Scientist: The target is the glycine cleavage system transcriptional repressor from Alteromonadaceae.
Target sequence: MSQHLVVTAVGSNRPGIVNQLTQLVSSCGCNIVDSRMALFGSEFTLIMLVAGTHNAIIQIETRLPATAQELQLLTVMKKTSRHELIDYSHAAVLQLTLPDATGVISKVTQFISDHQMNMVSLKSNLFTKNNIEMLHAEFDVKLNQTHQPEQIEQAFAQLCQELGSEQFNLQILSN
Starting binder: NDEMEKYKAGLAITVELANIFHALLKEDGDKSKALKKIFSALLERAMNYMRKLRKRGVKSATLTVDDGGVSVELEN

A model of the two together, with the target as the first chain:
Amino acid sequence: MSQHLVVTAVGSNRPGIVNQLTQLVSSCGCNIVDSRMALFGSEFTLIMLVAGTHNAIIQIETRLPATAQELQLLTVMKKTSRHELIDYSHAAVLQLTLPDATGVISKVTQFISDHQMNMVSLKSNLFTKNNIEMLHAEFDVKLNQTHQPEQIEQAFAQLCQELGSEQFNLQILSN
Amino acid sequence: NDEMEKYKAGLAITVELANIFHALLKEDGDKSKALKKIFSALLERAMNYMRKLRKRGVKSATLTVDDGGVSVELEN
Repeated sequence: MSQHLVVTAVGSNRPGIVNQLTQLVSSCGCNIVDSRMALFGSEFTLIMLVAGTHNAIIQIETRLPATAQELQLLTVMKKTSRHELIDYSHAAVLQLTLPDATGVISKVTQFISDHQMNMVSLKSNLFTKNNIEMLHAEFDVKLNQTHQPEQIEQAFAQLCQELGSEQFNLQILSN
Repeated sequence: NDEMEKYKAGLAITVELANIFHALLKEDGDKSKALKKIFSALLERAMNYMRKLRKRGVKSATLTVDDGGVSVELEN
């Protein structure tokens, strides 16, 4: 299971600090998904979003304090809560196929947002079938306990009909 | 040829930007509707580049968003 950790480091700008922090992350078996760095005179701030397995994230949390002290850095770490992972019990797959048109992805992502769902993944494929340009899209989403699947299913069907899709489905994933 | 590479470069830049916003959204969750709108717009821009590449002979194009980020696969 992949976890994410936000690491913020602040301190005096010295040669090799960024390299040492990125090497620590890599040596723990994690990836830096994104980073931002700012310099304020002789001070720097680095924000990293790090992804890895549960054990790899624990390695960073265990090792970073010592590295930070050696580099004279103030560091702050924040990870995804365990409760967010447990809420996976309410998941669904939304899928549709239609003749290709612009704006479909945005309209479905807006639908997901409007219904307070969280998009976990998307796969969107452009292909040709019977000389017609086609789009297939599949959205994995998280629901919370207040969502009523039948209402969401009816709303998704309405959206798909407005988009001109005759091949669509919403499937609730059981645990 | 040169147009194909231009569209591939535009797609690559768009995916890179989309990955930055993907990471920001994973950190903030549902806290910013503006970030979600920008992210969706970047996905649409990537789709538009994919359409341009398909018009120039790419047989299949797939955009994927998952926990690891945003990627595009092209099949010639």
Nothing here has been measured in a lab: the structures are computed, and each effect is called from how a structure prediction model scores the interface.

Scientist: The first variant makes four replacements in the binder: L to K at position 24, E to M at position 44, A to I at position 61 and L to F at position 63. Is binding to the target tightened or loosened?

Colleague: Loosened, and by a lot, according to the prediction. The model can no longer place the binder with confidence. In the starting design, E44 on helix 2 hydrogen-bonds to the backbone of the target's G103, V104, I105 and S106, and to the S106 side chain. On the binder's strand, A61 and L63 pair backbone to backbone with the target's L126 and S124. L24 has no steady contact. Methionine has no charge to offer where E44 sits, which may contribute, but four changes together can't be separated. The starting design stays the current lead.

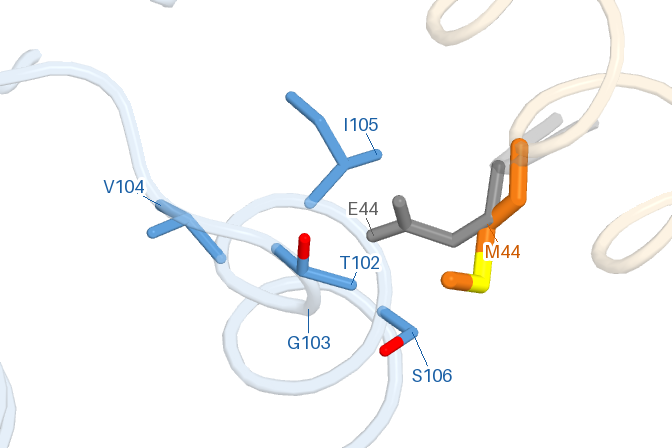
E to M at position 44, with the old side chain in gray, the new one in orange and the target's T102, G103, V104, I105 and S106 in blue. Each close-up shows one of several predicted models, with close polar atoms joined by dashes; the discussion ignores those that don't recur across predictions.

Scientist: Now a single replacement, L to H at position 63. How does this variant bind compared with the current lead?

Colleague: Much more weakly, the model predicts, and again without a trustworthy placement. L63 sits mid-strand, its backbone paired with that of the target's S124. Histidine could in principle make the same pairing, so the trouble may be a polar ring replacing a greasy side chain. The lead is unchanged.

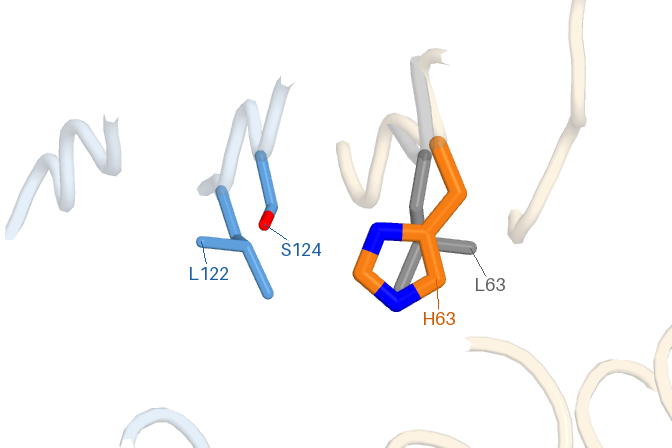
L to H at position 63, laid onto the earlier design's pose, near the target's L122 and S124.

Scientist: Next is E to A at position 27, on helix 1. How would that change the interaction?

Colleague: It is predicted to weaken it severely. E27 only grazes the target's K78, and the variant gets no reliable pose at all. Losing one light contact between opposite charges hardly accounts for so large a drop, so the contacts leave this unexplained. The lead keeps E27.

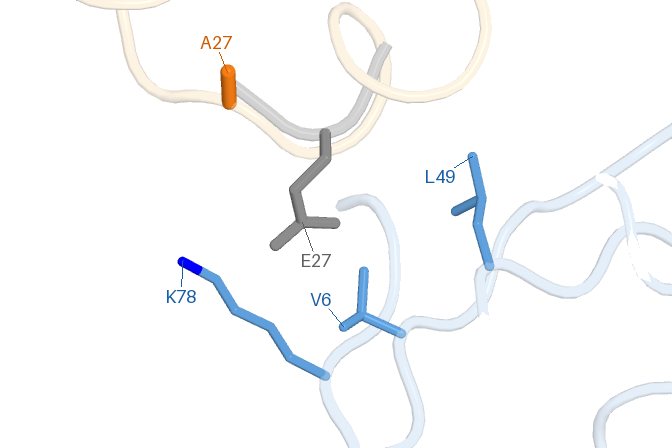
E to A at position 27, laid onto the earlier design's pose, with the target's V6, L49 and K78.

Scientist: And Q at that same position 27, in place of E? Does it bring stronger binding than the current lead has?

Colleague: No; predicted binding is about the same. Q27 loses the light touch on the target's K78, and the modelled pose shifts. Glutamine is close to glutamate in size but uncharged, so the charge itself seems dispensable here. The replacement isn't carried forward.

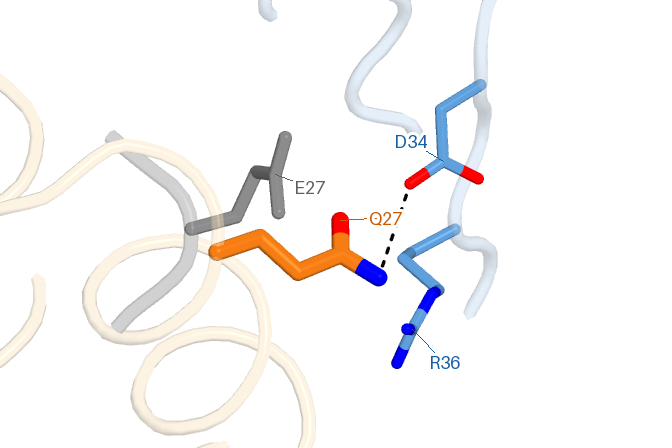
E to Q at position 27, with the old binder laid onto the new pose and the target's D34 and R36 drawn.

Scientist: Staying on helix 1, take E to A at position 16. Tighter or looser?

Colleague: Tighter, by the model's reckoning. Neither E16 nor A16 has a steady contact with the target, so the contacts don't say why. This variant becomes the current lead, and A16 is carried forward.

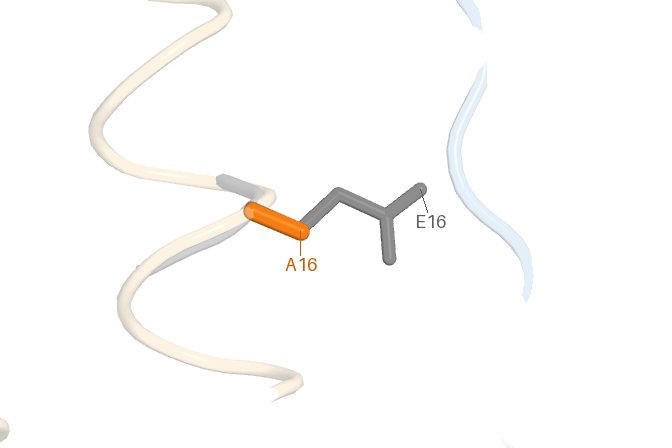
E to A at position 16, with the old binder laid onto the new pose; no target residue is close enough to be drawn.

Scientist: On top of A16, the next variant combines D to P at position 30, K to M at position 36, K to T at position 37 and R to L at position 51. How does it bind compared with the current lead?

Colleague: Far more weakly, as predicted, with the binder no longer confidently placed. The contact most at stake is R51 on helix 2: it forms a salt bridge with the target's D100, packs against D100 and T102, and hydrogen-bonds to the backbone of A101. Leucine can't make a salt bridge, a plausible part of the loss. K36 and K37 only brush the target's S113 and Q110, and D30 has no steady contact. The share of each change stays unknown, and the lead stands.

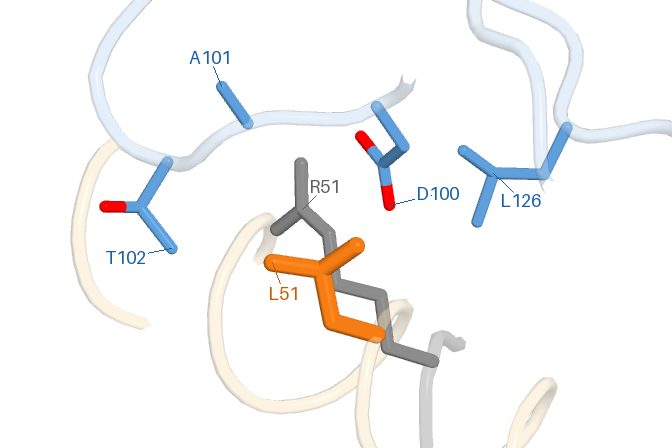
R to L at position 51, laid onto the earlier design's pose, with the target's D100, A101, T102 and L126.

Scientist: Four more together: E to A at position 27 again, N to D at position 48, S to E at position 60 and G to D at position 68. How would they change the interaction?

Colleague: They are predicted to strengthen it. A27 now lightly touches the target's T80 and S81, where E27 has nothing steady in the current lead. D48 keeps N48's light touch on T102. E60 reaches L126 and F127 as well as N125, and D68 comes near R36, where opposite charges may help a little. Elsewhere, the binder's I20 now packs against T8. No single change can take the credit, but A27 is clearly tolerated in this company, though it fares badly alone in the starting design. All four join A16 in the new lead.

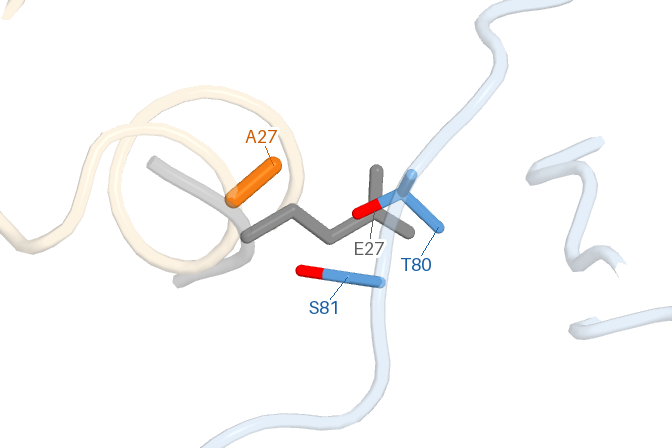
E to A at position 27, with the old binder laid onto the new pose and the target's T80 and S81.

Scientist: From there, K to L at position 8, L to F at position 11, A to S at position 27 and E to S at position 60. Does this bring stronger binding?

Colleague: No, binding weakens in the prediction. Positions 8 and 11 have no steady target contact before or after. S27 keeps A27's light touches and adds one on the target's V6, while S60 loses E60's touch on F127. Such small shifts don't explain the result. The lead remains as it was.

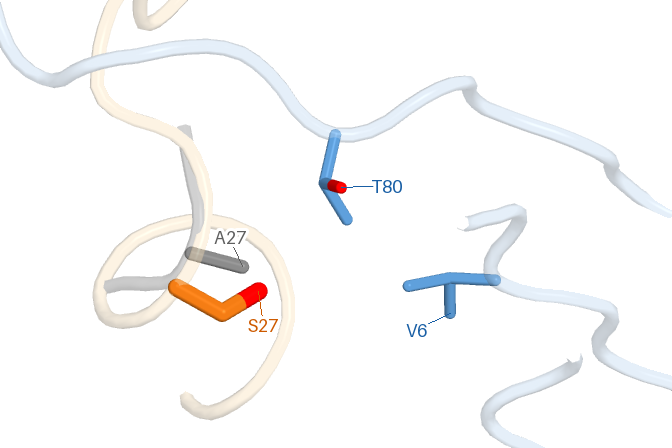
A to S at position 27, with the old binder laid onto the new pose and the target's V6 and T80.

Scientist: Now E to V at position 44, R to L at position 54, A to Y at position 61 and D to A at position 66. Tightened or loosened?

Colleague: Heavily loosened, the model suggests, with no dependable pose. In the lead, E44 holds the backbone of the target's G103 to S106. R54 forms a salt bridge with E133, hydrogen-bonds to T128 and packs against L126 and F127. A61 uses its backbone to bond with N125 and L126, and D66 lightly touches V120 and S121. Two charged side chains give way to greasy ones that can't replace their polar contacts, a likely factor, though the four aren't separated. The lead holds.

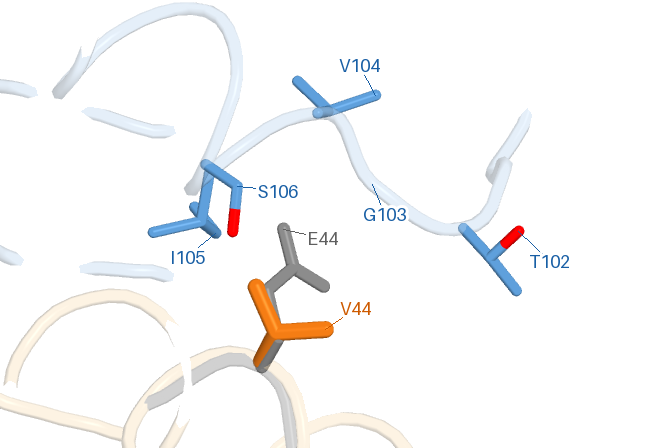
E to V at position 44, laid onto the earlier design's pose, with the target's T102, G103, V104, I105 and S106.

Scientist: And A to Q at position 12, R to Q at position 51, R to I at position 54 and L to M at position 63: how does that variant compare?

Colleague: It is predicted to bind far more weakly, and its pose can't be relied on. A12 packs against the target's F40, and L63 pairs with the backbone of S124. Neither glutamine at 51 nor isoleucine at 54 has the positive charge that meets D100 and E133 in the lead, which may well matter. Again the blame is shared, and nothing is carried forward.

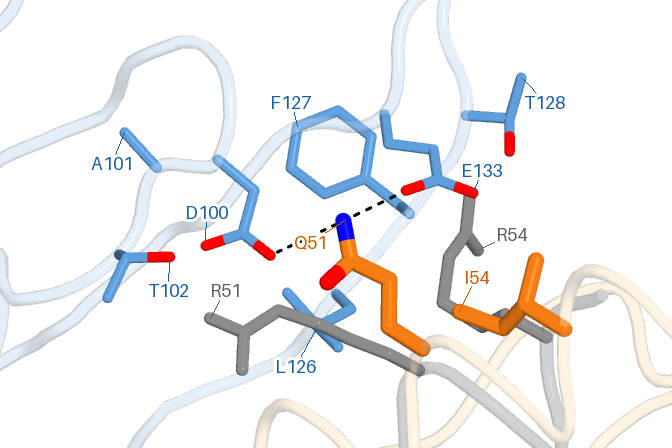
R to Q at position 51 and R to I at position 54, with the target's D100, A101, T102, L126, F127, T128 and E133.

Scientist: A single replacement on helix 1: K to A at position 6. How would it change things?

Colleague: It would weaken binding, by prediction. K6 itself has no steady contact, but the pose shifts. V15 gains packing on the target's T45, and F21 on M119 and V120. Meanwhile I20 leaves T8, and E44 loses its bond to V104's backbone and its packing on I105. Perhaps the loosened grip of E44 outweighs the gains. The lead keeps K6.

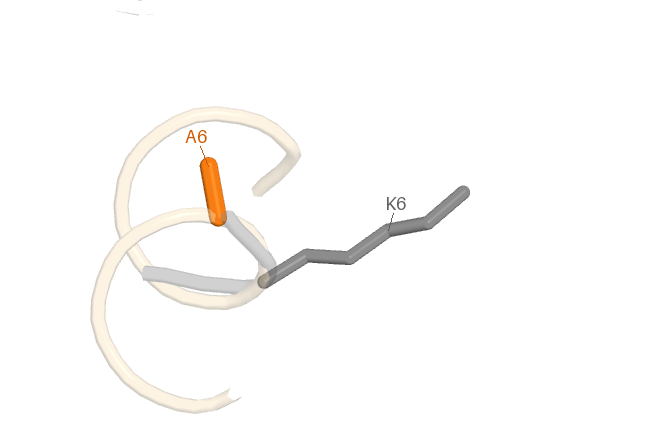
K to A at position 6, with the old binder laid onto the new pose; no target residue is close enough to be drawn.

Scientist: Next, D to S at position 30, S to R at position 40, L to Y at position 43 and D to S at position 67. Stronger than the current lead?

Colleague: No, weaker, the model predicts. Y43 looks good on its own: it keeps L43's packing on the target's I105, adds L122 and S124, and hydrogen-bonds to S124. But R40 only brushes T109 and Q110, where S40 hydrogen-bonds to T109. S30 drops D30's packing on N118, and S67 just grazes V120. E44 also loses its contacts with G103 and its bond to V104's backbone. The bulkier side chains at 40 and 43 may disturb E44, but that is a guess. The lead stays put.

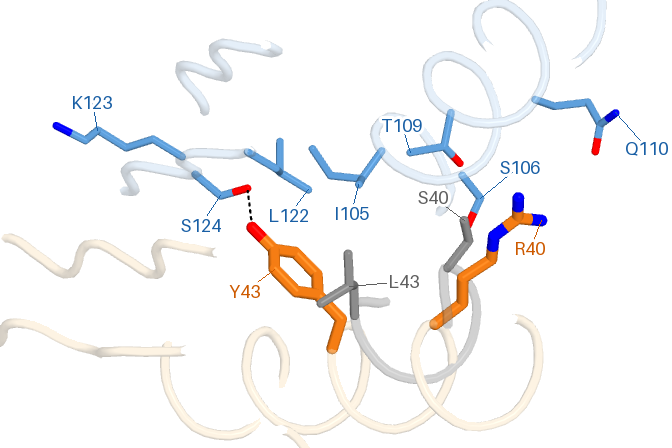
L to Y at position 43 and S to R at position 40, with the target's I105, S106, T109, Q110, L122, K123 and S124.

Scientist: Then D to G at position 30 alone. Tighter or looser?

Colleague: Seemingly neither; the predicted change is negligible. G30 gives up the packing on the target's N118, as expected with no side chain, while A16 now packs against F40. The N118 contact seems to matter little. D30 remains in the lead.

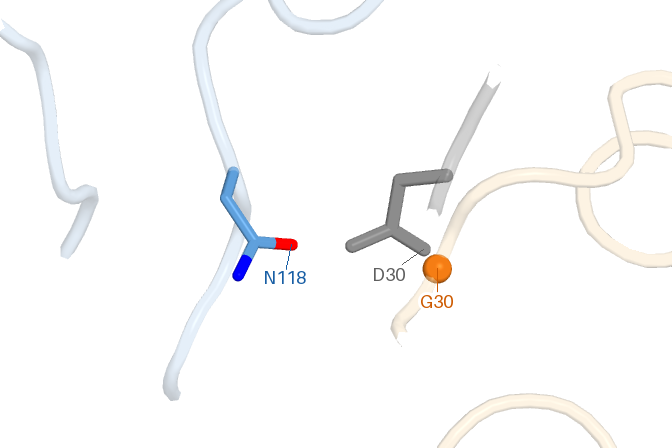
D to G at position 30, with the target's N118.

Scientist: What about the loop replacement D to F at position 67?

Colleague: Predicted binding is about level with the current lead. Neither D67 nor F67 makes steady contact with the target, which fits the lack of effect. The lead keeps D67.

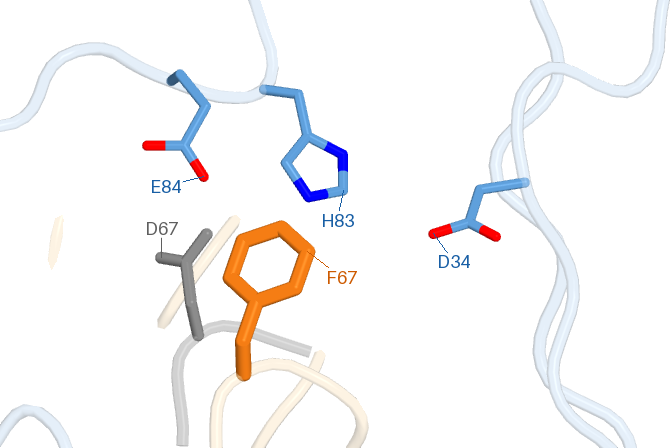
D to F at position 67, with the target's D34, H83 and E84.

Scientist: Now A to S at position 16, R to E at position 51, R to K at position 54 and K to R at position 59. How would these change the interaction?

Colleague: They would weaken it, the prediction says. K54 keeps every contact R54 makes, including the salt bridge with the target's E133. S16 gains a hydrogen bond to T45, R59 spreads its light touches from L126 to F127 and T128, and M47 now packs on I105. However, E51 loses everything R51 has at D100, A101 and T102, packing on L126 instead, and E44 loses V104's backbone and I105. Putting a negative charge near D100 is a likely culprit, though not an isolated one. The lead is unchanged.

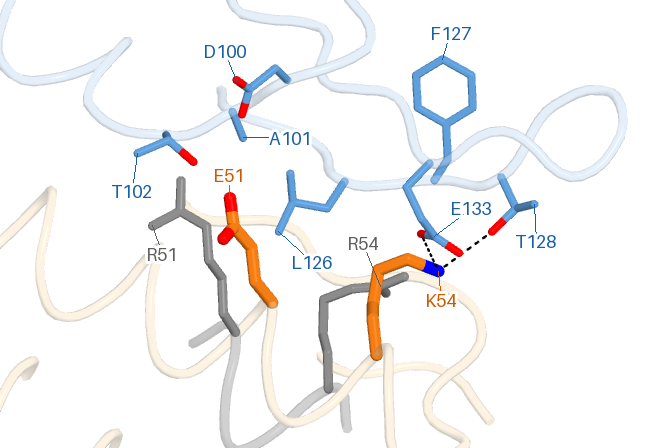
R to K at position 54 and R to E at position 51, with the target's D100, A101, T102, L126, F127, T128 and E133.

Scientist: So which design comes out best?

Colleague: The one carrying A16, A27, D48, E60 and D68, predicted to bind far better than the start.
Final binder: NDEMEKYKAGLAITVALANIFHALLKADGDKSKALKKIFSALLERAMDYMRKLRKRGVKEATLTVDDDGVSVELEN

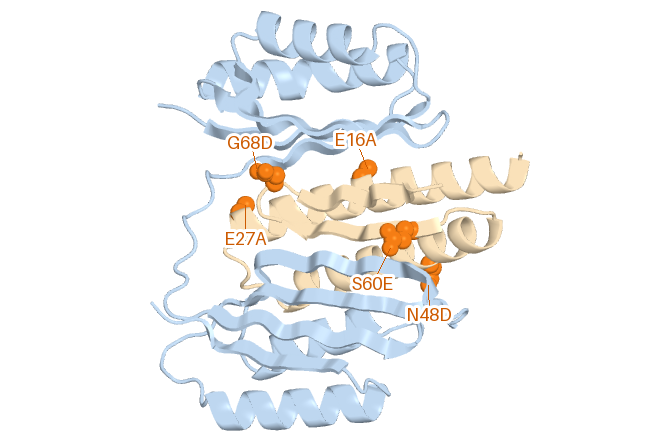
The whole final complex, target in pale blue and binder in pale orange, with the side chains that differ from the start as orange spheres.

Scientist: What does this target want from a binder?

Colleague: The predictions favor a helix 2 with charges in the right places. Position 44 wants glutamate, facing the backbone of the target's G103 to S106; both greasy substitutes come in variants that fail badly. Position 51 wants arginine for D100; leucine, glutamine and glutamate all appear in weaker variants. Position 54 wants a positive charge for E133: lysine keeps the contacts, while leucine and isoleucine appear only in much weaker company. Between them, greasy side chains at 43, 47 and 50 cover I105, S124 and L126.

The strand from 61 to 65 pairs with the target's L122 to L126. Leucine at 63 is best left alone: histidine by itself is predicted to be very damaging, and phenylalanine and methionine also sit in failing variants.

On helix 1, alanine at 16 is favored over glutamate, and alanine at 12 suits F40. Position 27 depends on context, so it needs testing in the design at hand. Positions 30 and 67 are forgiving, at least for the single changes to glycine and phenylalanine. Above all, avoid greasy side chains at 44, 51 and 54 and a negative charge beside D100, remembering that those changes are only ever seen in combination.